Mutating a nanobody against a DUF2203 domain-containing protein

The target is a DUF2203 domain-containing protein from a Gammaproteobacteria bacterium.

Target sequence: MNTRSEPLNHTVIHIGAESRYFTLAEAQALLPVLRKISRESQRLLAPVQDDLSHAIPGSREHAVLQQEYARLVQAWKQKMERLGVETRSLWNVDLHTGDGCLCWRFPEHSILYWHAADEDCSNRRPLQQVIEEHDPDWVGI

Starting nanobody, numbered sequentially along the chain: QVQLVESGGGLVQPGRSLRLSCAASGYSFRFGYMAWYRQAPGKQRELVASITIRGRIKYADSVKGRFTISRDNGKNTVYLQMNSLKPEDTAVYYCNVERFSYWGQGTQVTVSS

Computed backbone of the complex, before any changes:
């Protein structure tokens, strides 16, 4: 029997202004929750995006749809923040390791990338290479 | 914006000690990786010591047993206690946090008679 009864929130002690540090194992364990929340948010966003593509820019309808889109994106970001992860843009999630970030982009099924603290997911590097180069303390525990 | 302020360098005779400090400010994060690097004239910058928030410490072979790295998380400060200094330790010492992301301006350490 596959049990997933324990939510991954217990690996994150602080919710709020401070980010939590993740090991690779903790990040991988959180991934099913990240994916589920993101799929639900995508289902809500898809029709709003479609309606926006047909609305006249500058119209009242377009403005209302933009507000709804922004609200849904903010809802997704708030759910991610409650899990102790950081988002700077839709679908891009950073899990801090203390020396940088594991980088996950919905709908990827694995965490396979990392980027430096002063970078973002657009500059992400293959995780295996980073592990070899850095011998980090957040792997193998 | 992250700012790093190094202090504690200077001119000392061989066999003496110095203690370097690097205070980090900017983000509200505690820095998970803090390190000291050094660069002598004409040489590449090399790791001297590193310390993580999880307590993993690494030293360059040339300084092991003589240098001690430590950190004060409440002050976001990393220290390098340098004992039994040798002329070969002469270099500019740089503070590094977040593994290569942020660097101090450097502090000169000169060991000569």

All structures and binding effects described here are computed, not measured.

The first variant pairs S28T with F29L in the binder's CDR1. Ser28 has no lasting contact with the target, while Phe29 rests against the target's His96. The pair is predicted to leave the binder's hold far looser than that of the starting design, which remains the incumbent, or best design so far. No reliable binding pose emerges. Leucine may cover His96 less well than a flat ring does, but the two mutations cannot be judged separately.

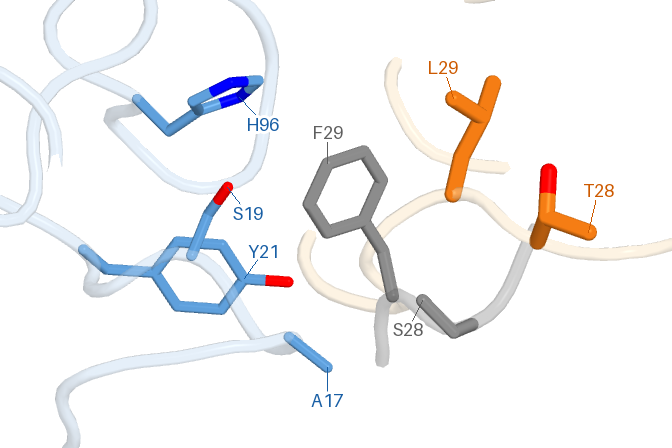
S28T and F29L overlaid on the incumbent's pose near target Tyr21 and His96, with old side chains gray, new ones orange and target residues blue. These views use one predicted model apiece and draw its polar contacts as dashes; some don't hold up in repeat predictions, and the text doesn't count them.

R99H changes a CDR3 arginine that lies against the target's Asp99 and His134, forming a salt bridge with the first and a hydrogen bond to the backbone of the second. By prediction, it renders the binder much less potent than the incumbent and leaves its placement uncertain. Histidine is shorter and mostly uncharged, so this version of the binder may depend on arginine's reach or charge.

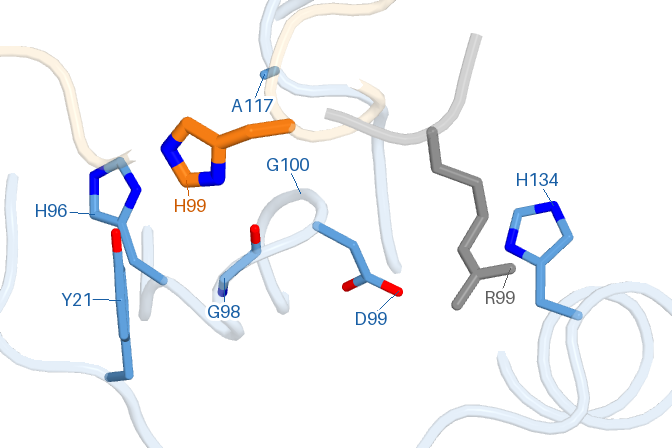
R99H overlaid on the incumbent's pose beside target Asp99 and His134.

Next come G32A in CDR1 and I53Y in CDR2. The binder's Gly32 makes a backbone-to-backbone hydrogen bond with the target's Gly98, and Ile53 leans on the target's Tyr21. The variant ends up binding far worse in the model, with no dependable pose. Both mutations add bulk where the chains already meet, and either could cause crowding.

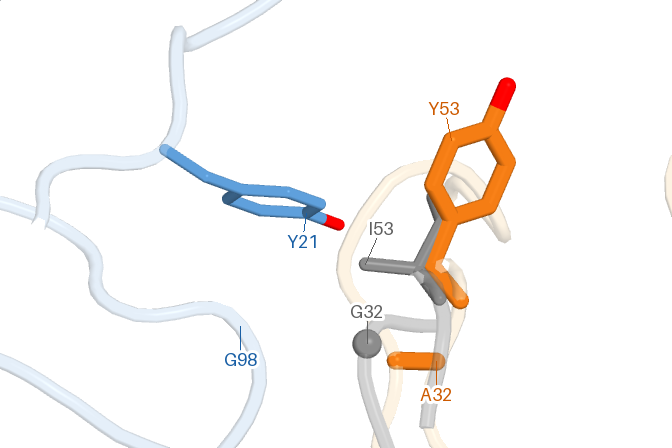
G32A and I53Y overlaid on the incumbent's pose near target Tyr21 and Gly98.

G32N alters the same glycine, the backbone partner of target Gly98, on its own. The predicted hold is far looser than the incumbent's, and the binder finds no convincing position. Glycine lets backbones approach closely and adopt angles that other residues resist, so a side chain here probably disturbs the pairing.

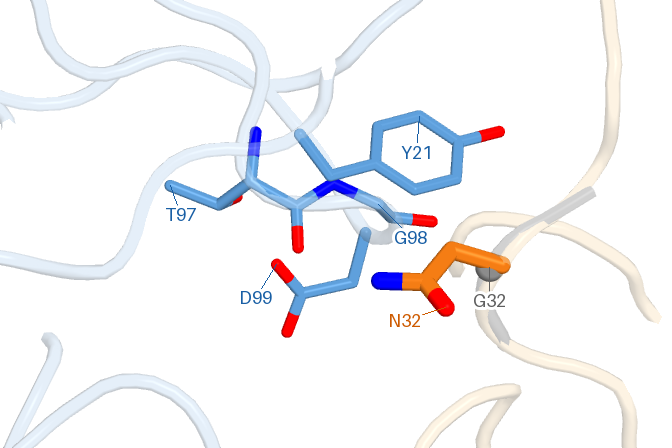
G32N overlaid on the incumbent's pose near target Thr97, Gly98 and Asp99.

R54N and R56H replace neighboring CDR2 arginines that both lie against the target's Asp137. Arg54 forms a salt bridge with it and hydrogen-bonds to the target backbone at Thr97, while Arg56 engages the charge and backbone of target Asp135. Together the mutations are expected to make the binder much less potent, and no trustworthy pose results. Removing positive charge opposite these aspartates is a likely cause, though each mutation's share is unknown.

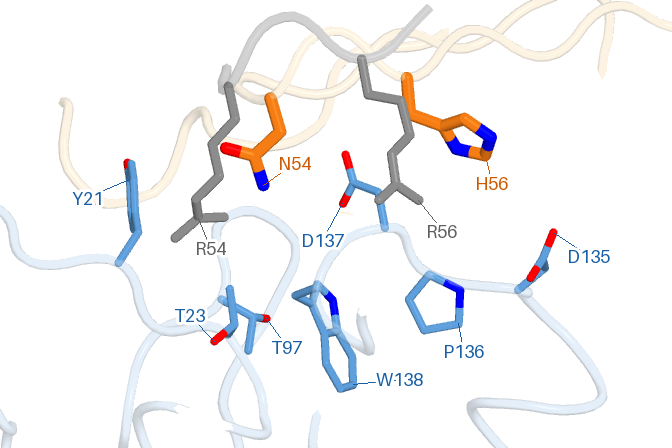
R54N and R56H with target Thr97, Asp135 and Asp137.

R54L keeps Arg56 and changes only the binder's link to target Thr97 and Asp137. The modelled binding ends up far worse, without a settled pose. Leucine offers a nonpolar surface but neither charge nor side-chain hydrogen bonds, which suggests that Arg54 does more than fill space.

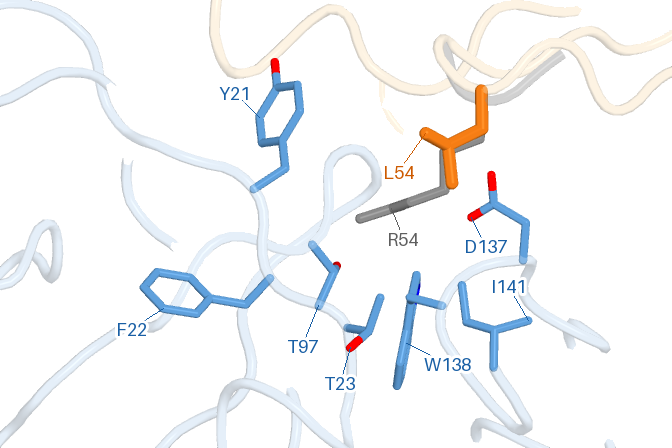
R54L overlaid on the incumbent's pose near target Thr97, Asp137 and Trp138.

F29R replaces the CDR1 ring that rests on the target's His96. It leaves the predicted hold tighter, and this variant becomes the incumbent. Arg29 still lies against His96 but now also hydrogen-bonds to it, touches target Ser19 and donates a hydrogen bond to the backbone of target Arg20. The site seems to reward a long side chain with a polar tip, which can keep surface contact while making bonds that phenylalanine and leucine cannot.

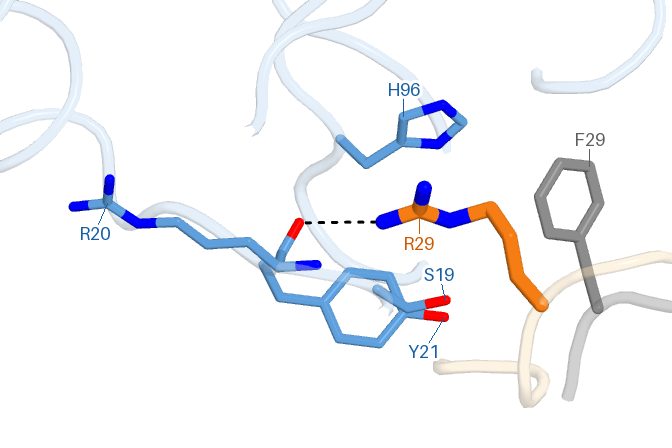
F29R with target Ser19, Arg20 and His96.

With Arg29 in place, Y33A is combined with R99D. Tyr33, in CDR1, pairs its backbone with target Gly98 and touches target Asp99, while the binder's Arg99 bridges to that aspartate and contacts target His134. The pair is predicted to render the binder far less potent than the incumbent, with no credible pose. An aspartate facing Asp99 would turn attraction into repulsion, although losing the tyrosine ring may also matter.

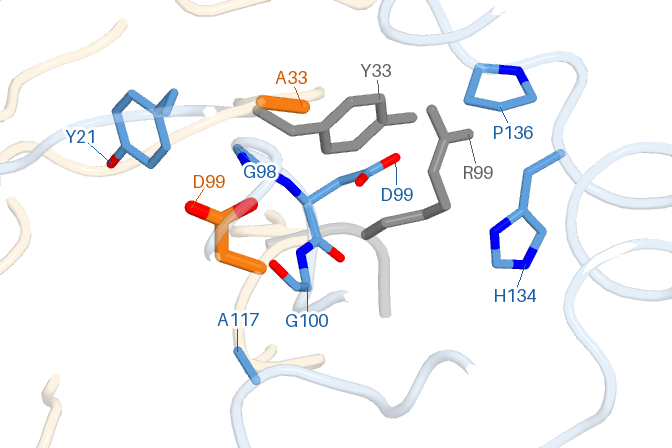
Y33A and R99D overlaid on the incumbent's pose near target Gly98, Asp99 and His134.

K58L and R99F alter the CDR2 lysine that forms a salt bridge with target Asp135 and the CDR3 arginine that meets target Asp99 and His134. Computed binding ends up much worse, and the binder cannot be placed with confidence. Each mutation puts a nonpolar group where a positive charge met a carboxylate, so either or both could be responsible.

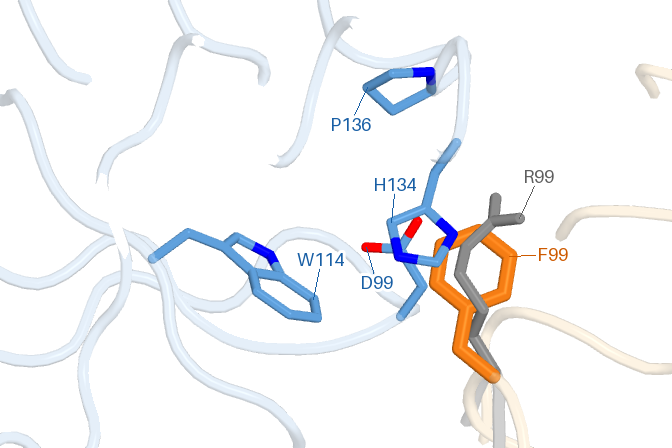
R99F with target Asp99, Trp114 and His134.

S28N changes the CDR1 serine that has no persistent partner on the target. It leaves the predicted hold about as it was, and the incumbent stays. Asn28 finds no steady partner either, so the position appears to contribute little directly.

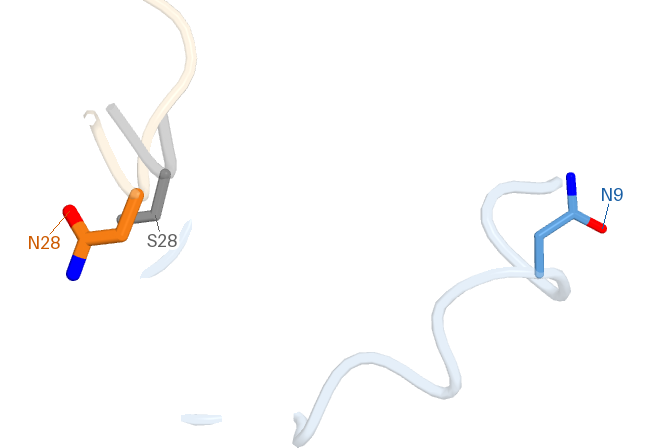
S28N with target Asn9.

E98N changes a CDR3 glutamate that sits against the target's Ala117. It is predicted to render the binder more potent, and Asn98 joins Arg29 in the new incumbent. The asparagine keeps the Ala117 contact, touches target Asp99 and hydrogen-bonds to the backbone of target Gly98. The binder's Phe100 also reaches target Ala116, Arg125 and His134, while Tyr33 loses its contacts and Arg29 its bond to target Arg20. Removing a negative charge near Asp99 plausibly helps, as may the amide's ability to donate a hydrogen bond.

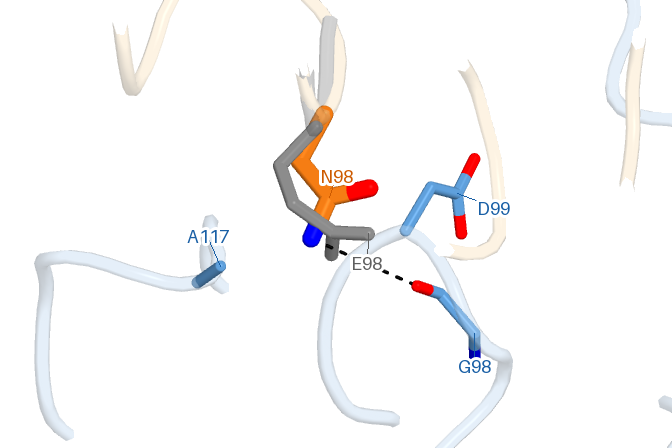
E98N with target Gly98, Asp99 and Ala117, the earlier binder laid onto the new pose.

R99H now returns alongside Arg29 and Asn98, again replacing the arginine that bridges to target Asp99 and touches target His134. The binder ends up binding about as well as before in the prediction, so the incumbent keeps Arg99. His99 touches both target residues and substitutes a hydrogen bond for the salt bridge. The binder's Arg54 gains a backbone bond to target Asp137, while Phe100 loses its new contacts. The same mutation was very costly in the starting design, so the intervening mutations seem to have made the charge at position 99 dispensable.

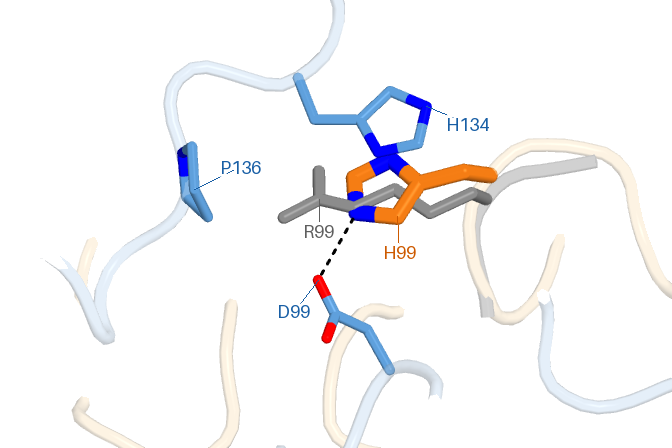
R99H with target Asp99, His134 and Pro136.

R54G removes the CDR2 side chain that, in this incumbent, lies along target Asp137 and pairs with its charge. The predicted hold becomes far looser, and no reliable pose remains. Glycine gives up both the surface contact and the salt bridge, and may also make the loop more flexible.

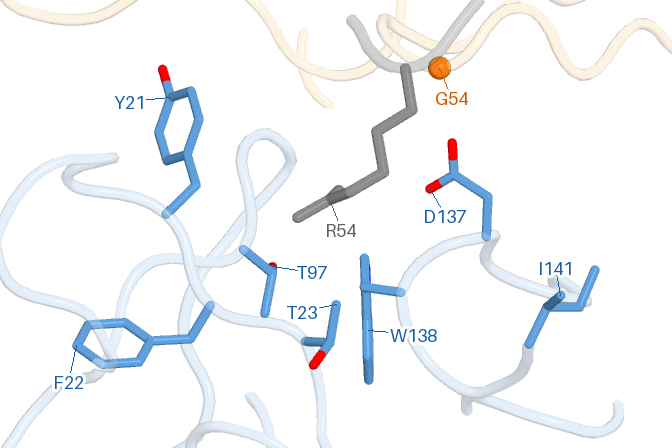
R54G with target Thr97, Asp137 and Trp138.

R54L is then tried on the same incumbent, again replacing the partner of target Asp137. It is expected to render the binder far less potent, with its position unresolved. Unlike position 99, this site has not become more forgiving. Leucine retains bulk and still fares badly, which points to arginine's charge and reach as the important features.

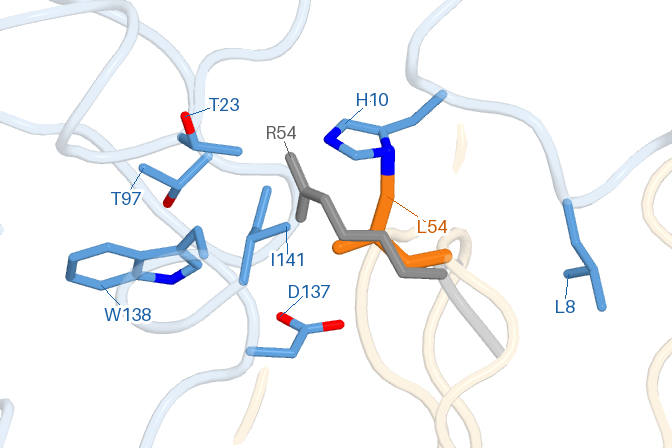
R54L with target Thr97, Asp137 and Ile141.

S101Y changes a CDR3 serine that nestles against target Asp118 and hydrogen-bonds both to it and to the backbone of target Ala117. The binder ends up binding far worse in the model. Tyr101 touches target Ala116, Asp118 and Glu119, but the serine's hydrogen bonds are gone and the binder shifts. Its Tyr27 reaches target Ala117, while Asn98 loses that contact and Phe100 leaves target Ala116 and Arg125. The ring is probably too large for a spot where a small hydroxyl fits closely.

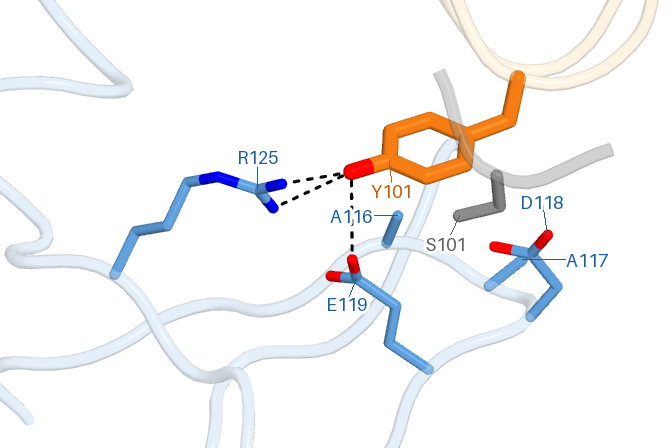
S101Y with target Ala116, Ala117, Asp118 and Glu119.

R30G is paired with R99H. Arg30, in CDR1, hydrogen-bonds through its backbone to target Tyr21, and Arg99 meets target Asp99 and His134. The pair leaves the predicted hold tighter, and both mutations enter the incumbent. Gly30 only grazes target Tyr21 and Gly98, while His99 touches and hydrogen-bonds to both Asp99 and His134. The pose shifts, and the binder's Phe100 leaves target Ala116 and Arg125. Its Arg29 trades the hydrogen bond to target His96 for a salt bridge with Asp94 and contact with Cys101, despite nearing the like charge of target Arg88. Since R99H alone made little difference on the same background, the gain seems to require R30G, perhaps because glycine lets CDR1 reposition Arg29.

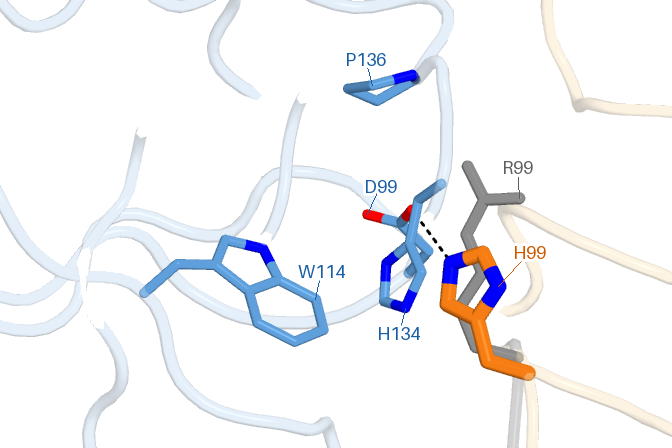
R99H with target Asp99, Trp114 and His134.

N98I and S101V both alter CDR3, where Asn98 touches target Asp99 and Ala117 and Ser101 hydrogen-bonds to target Asp118. They are predicted to render the binder much less potent than the incumbent, and no dependable pose is found. Both put branched, nonpolar side chains beside aspartates, a plausible mismatch, though neither mutation is tested alone.

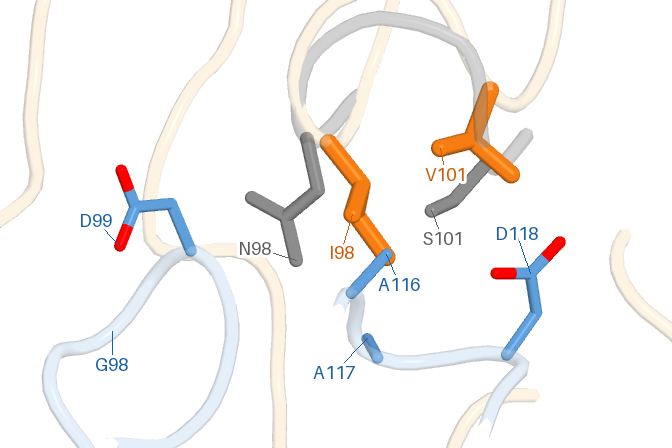
N98I and S101V with target Asp99, Ala117 and Asp118.

The best design overall carries F29R, R30G, E98N and R99H. It is predicted to bind far better than the starting nanobody, with a confidently modelled interface.

Final sequence: QVQLVESGGGLVQPGRSLRLSCAASGYSRGFGYMAWYRQAPGKQRELVASITIRGRIKYADSVKGRFTISRDNGKNTVYLQMNSLKPEDTAVYYCNVNHFSYWGQGTQVTVSS

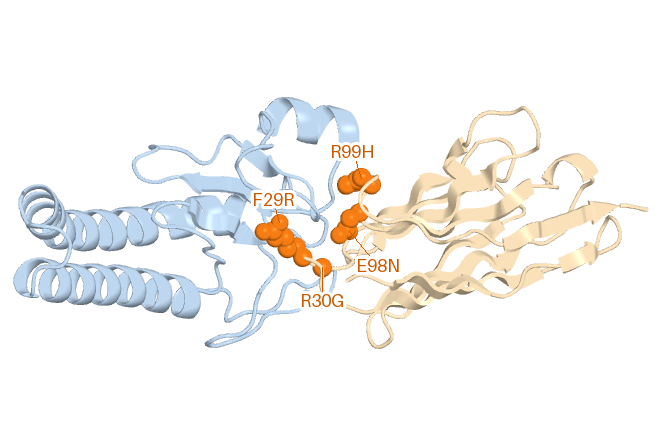
The final complex, with the target pale blue, the binder pale orange and side chains that differ from the start as orange spheres.

Against this target, the predictions favor positive and polar side chains facing its acidic patches. In CDR2, Arg54 pairs with target Asp137, supported by Thr52, while Arg56 and Lys58 meet target Asp135 and Ile53 rests on target Tyr21. The evidence is strongest for Arg54, since the other positions were changed only in pairs or not at all.

In CDR1, the predictions favor arginine at 29, which finally bridges to target Glu86 and Asp94, lies against His96 and bonds to the backbone of Ala117 and Glu119. They also favor glycine at 30, at least alongside His99, and at 32, where the backbones of binder Phe31 and Gly32 pair with target Gly98. In CDR3, they favor neutral, polar asparagine at 98, histidine or arginine at 99 facing target Asp99 and His134, and a small serine at 101 that meets target Asp118 together with Tyr102. Histidine at 99 is tolerated only in the later designs.

The changes to avoid, on these predictions, are removing Arg54, adding a side chain at 32, putting a bulky ring at 101, and placing acidic or purely nonpolar groups opposite the target's aspartates.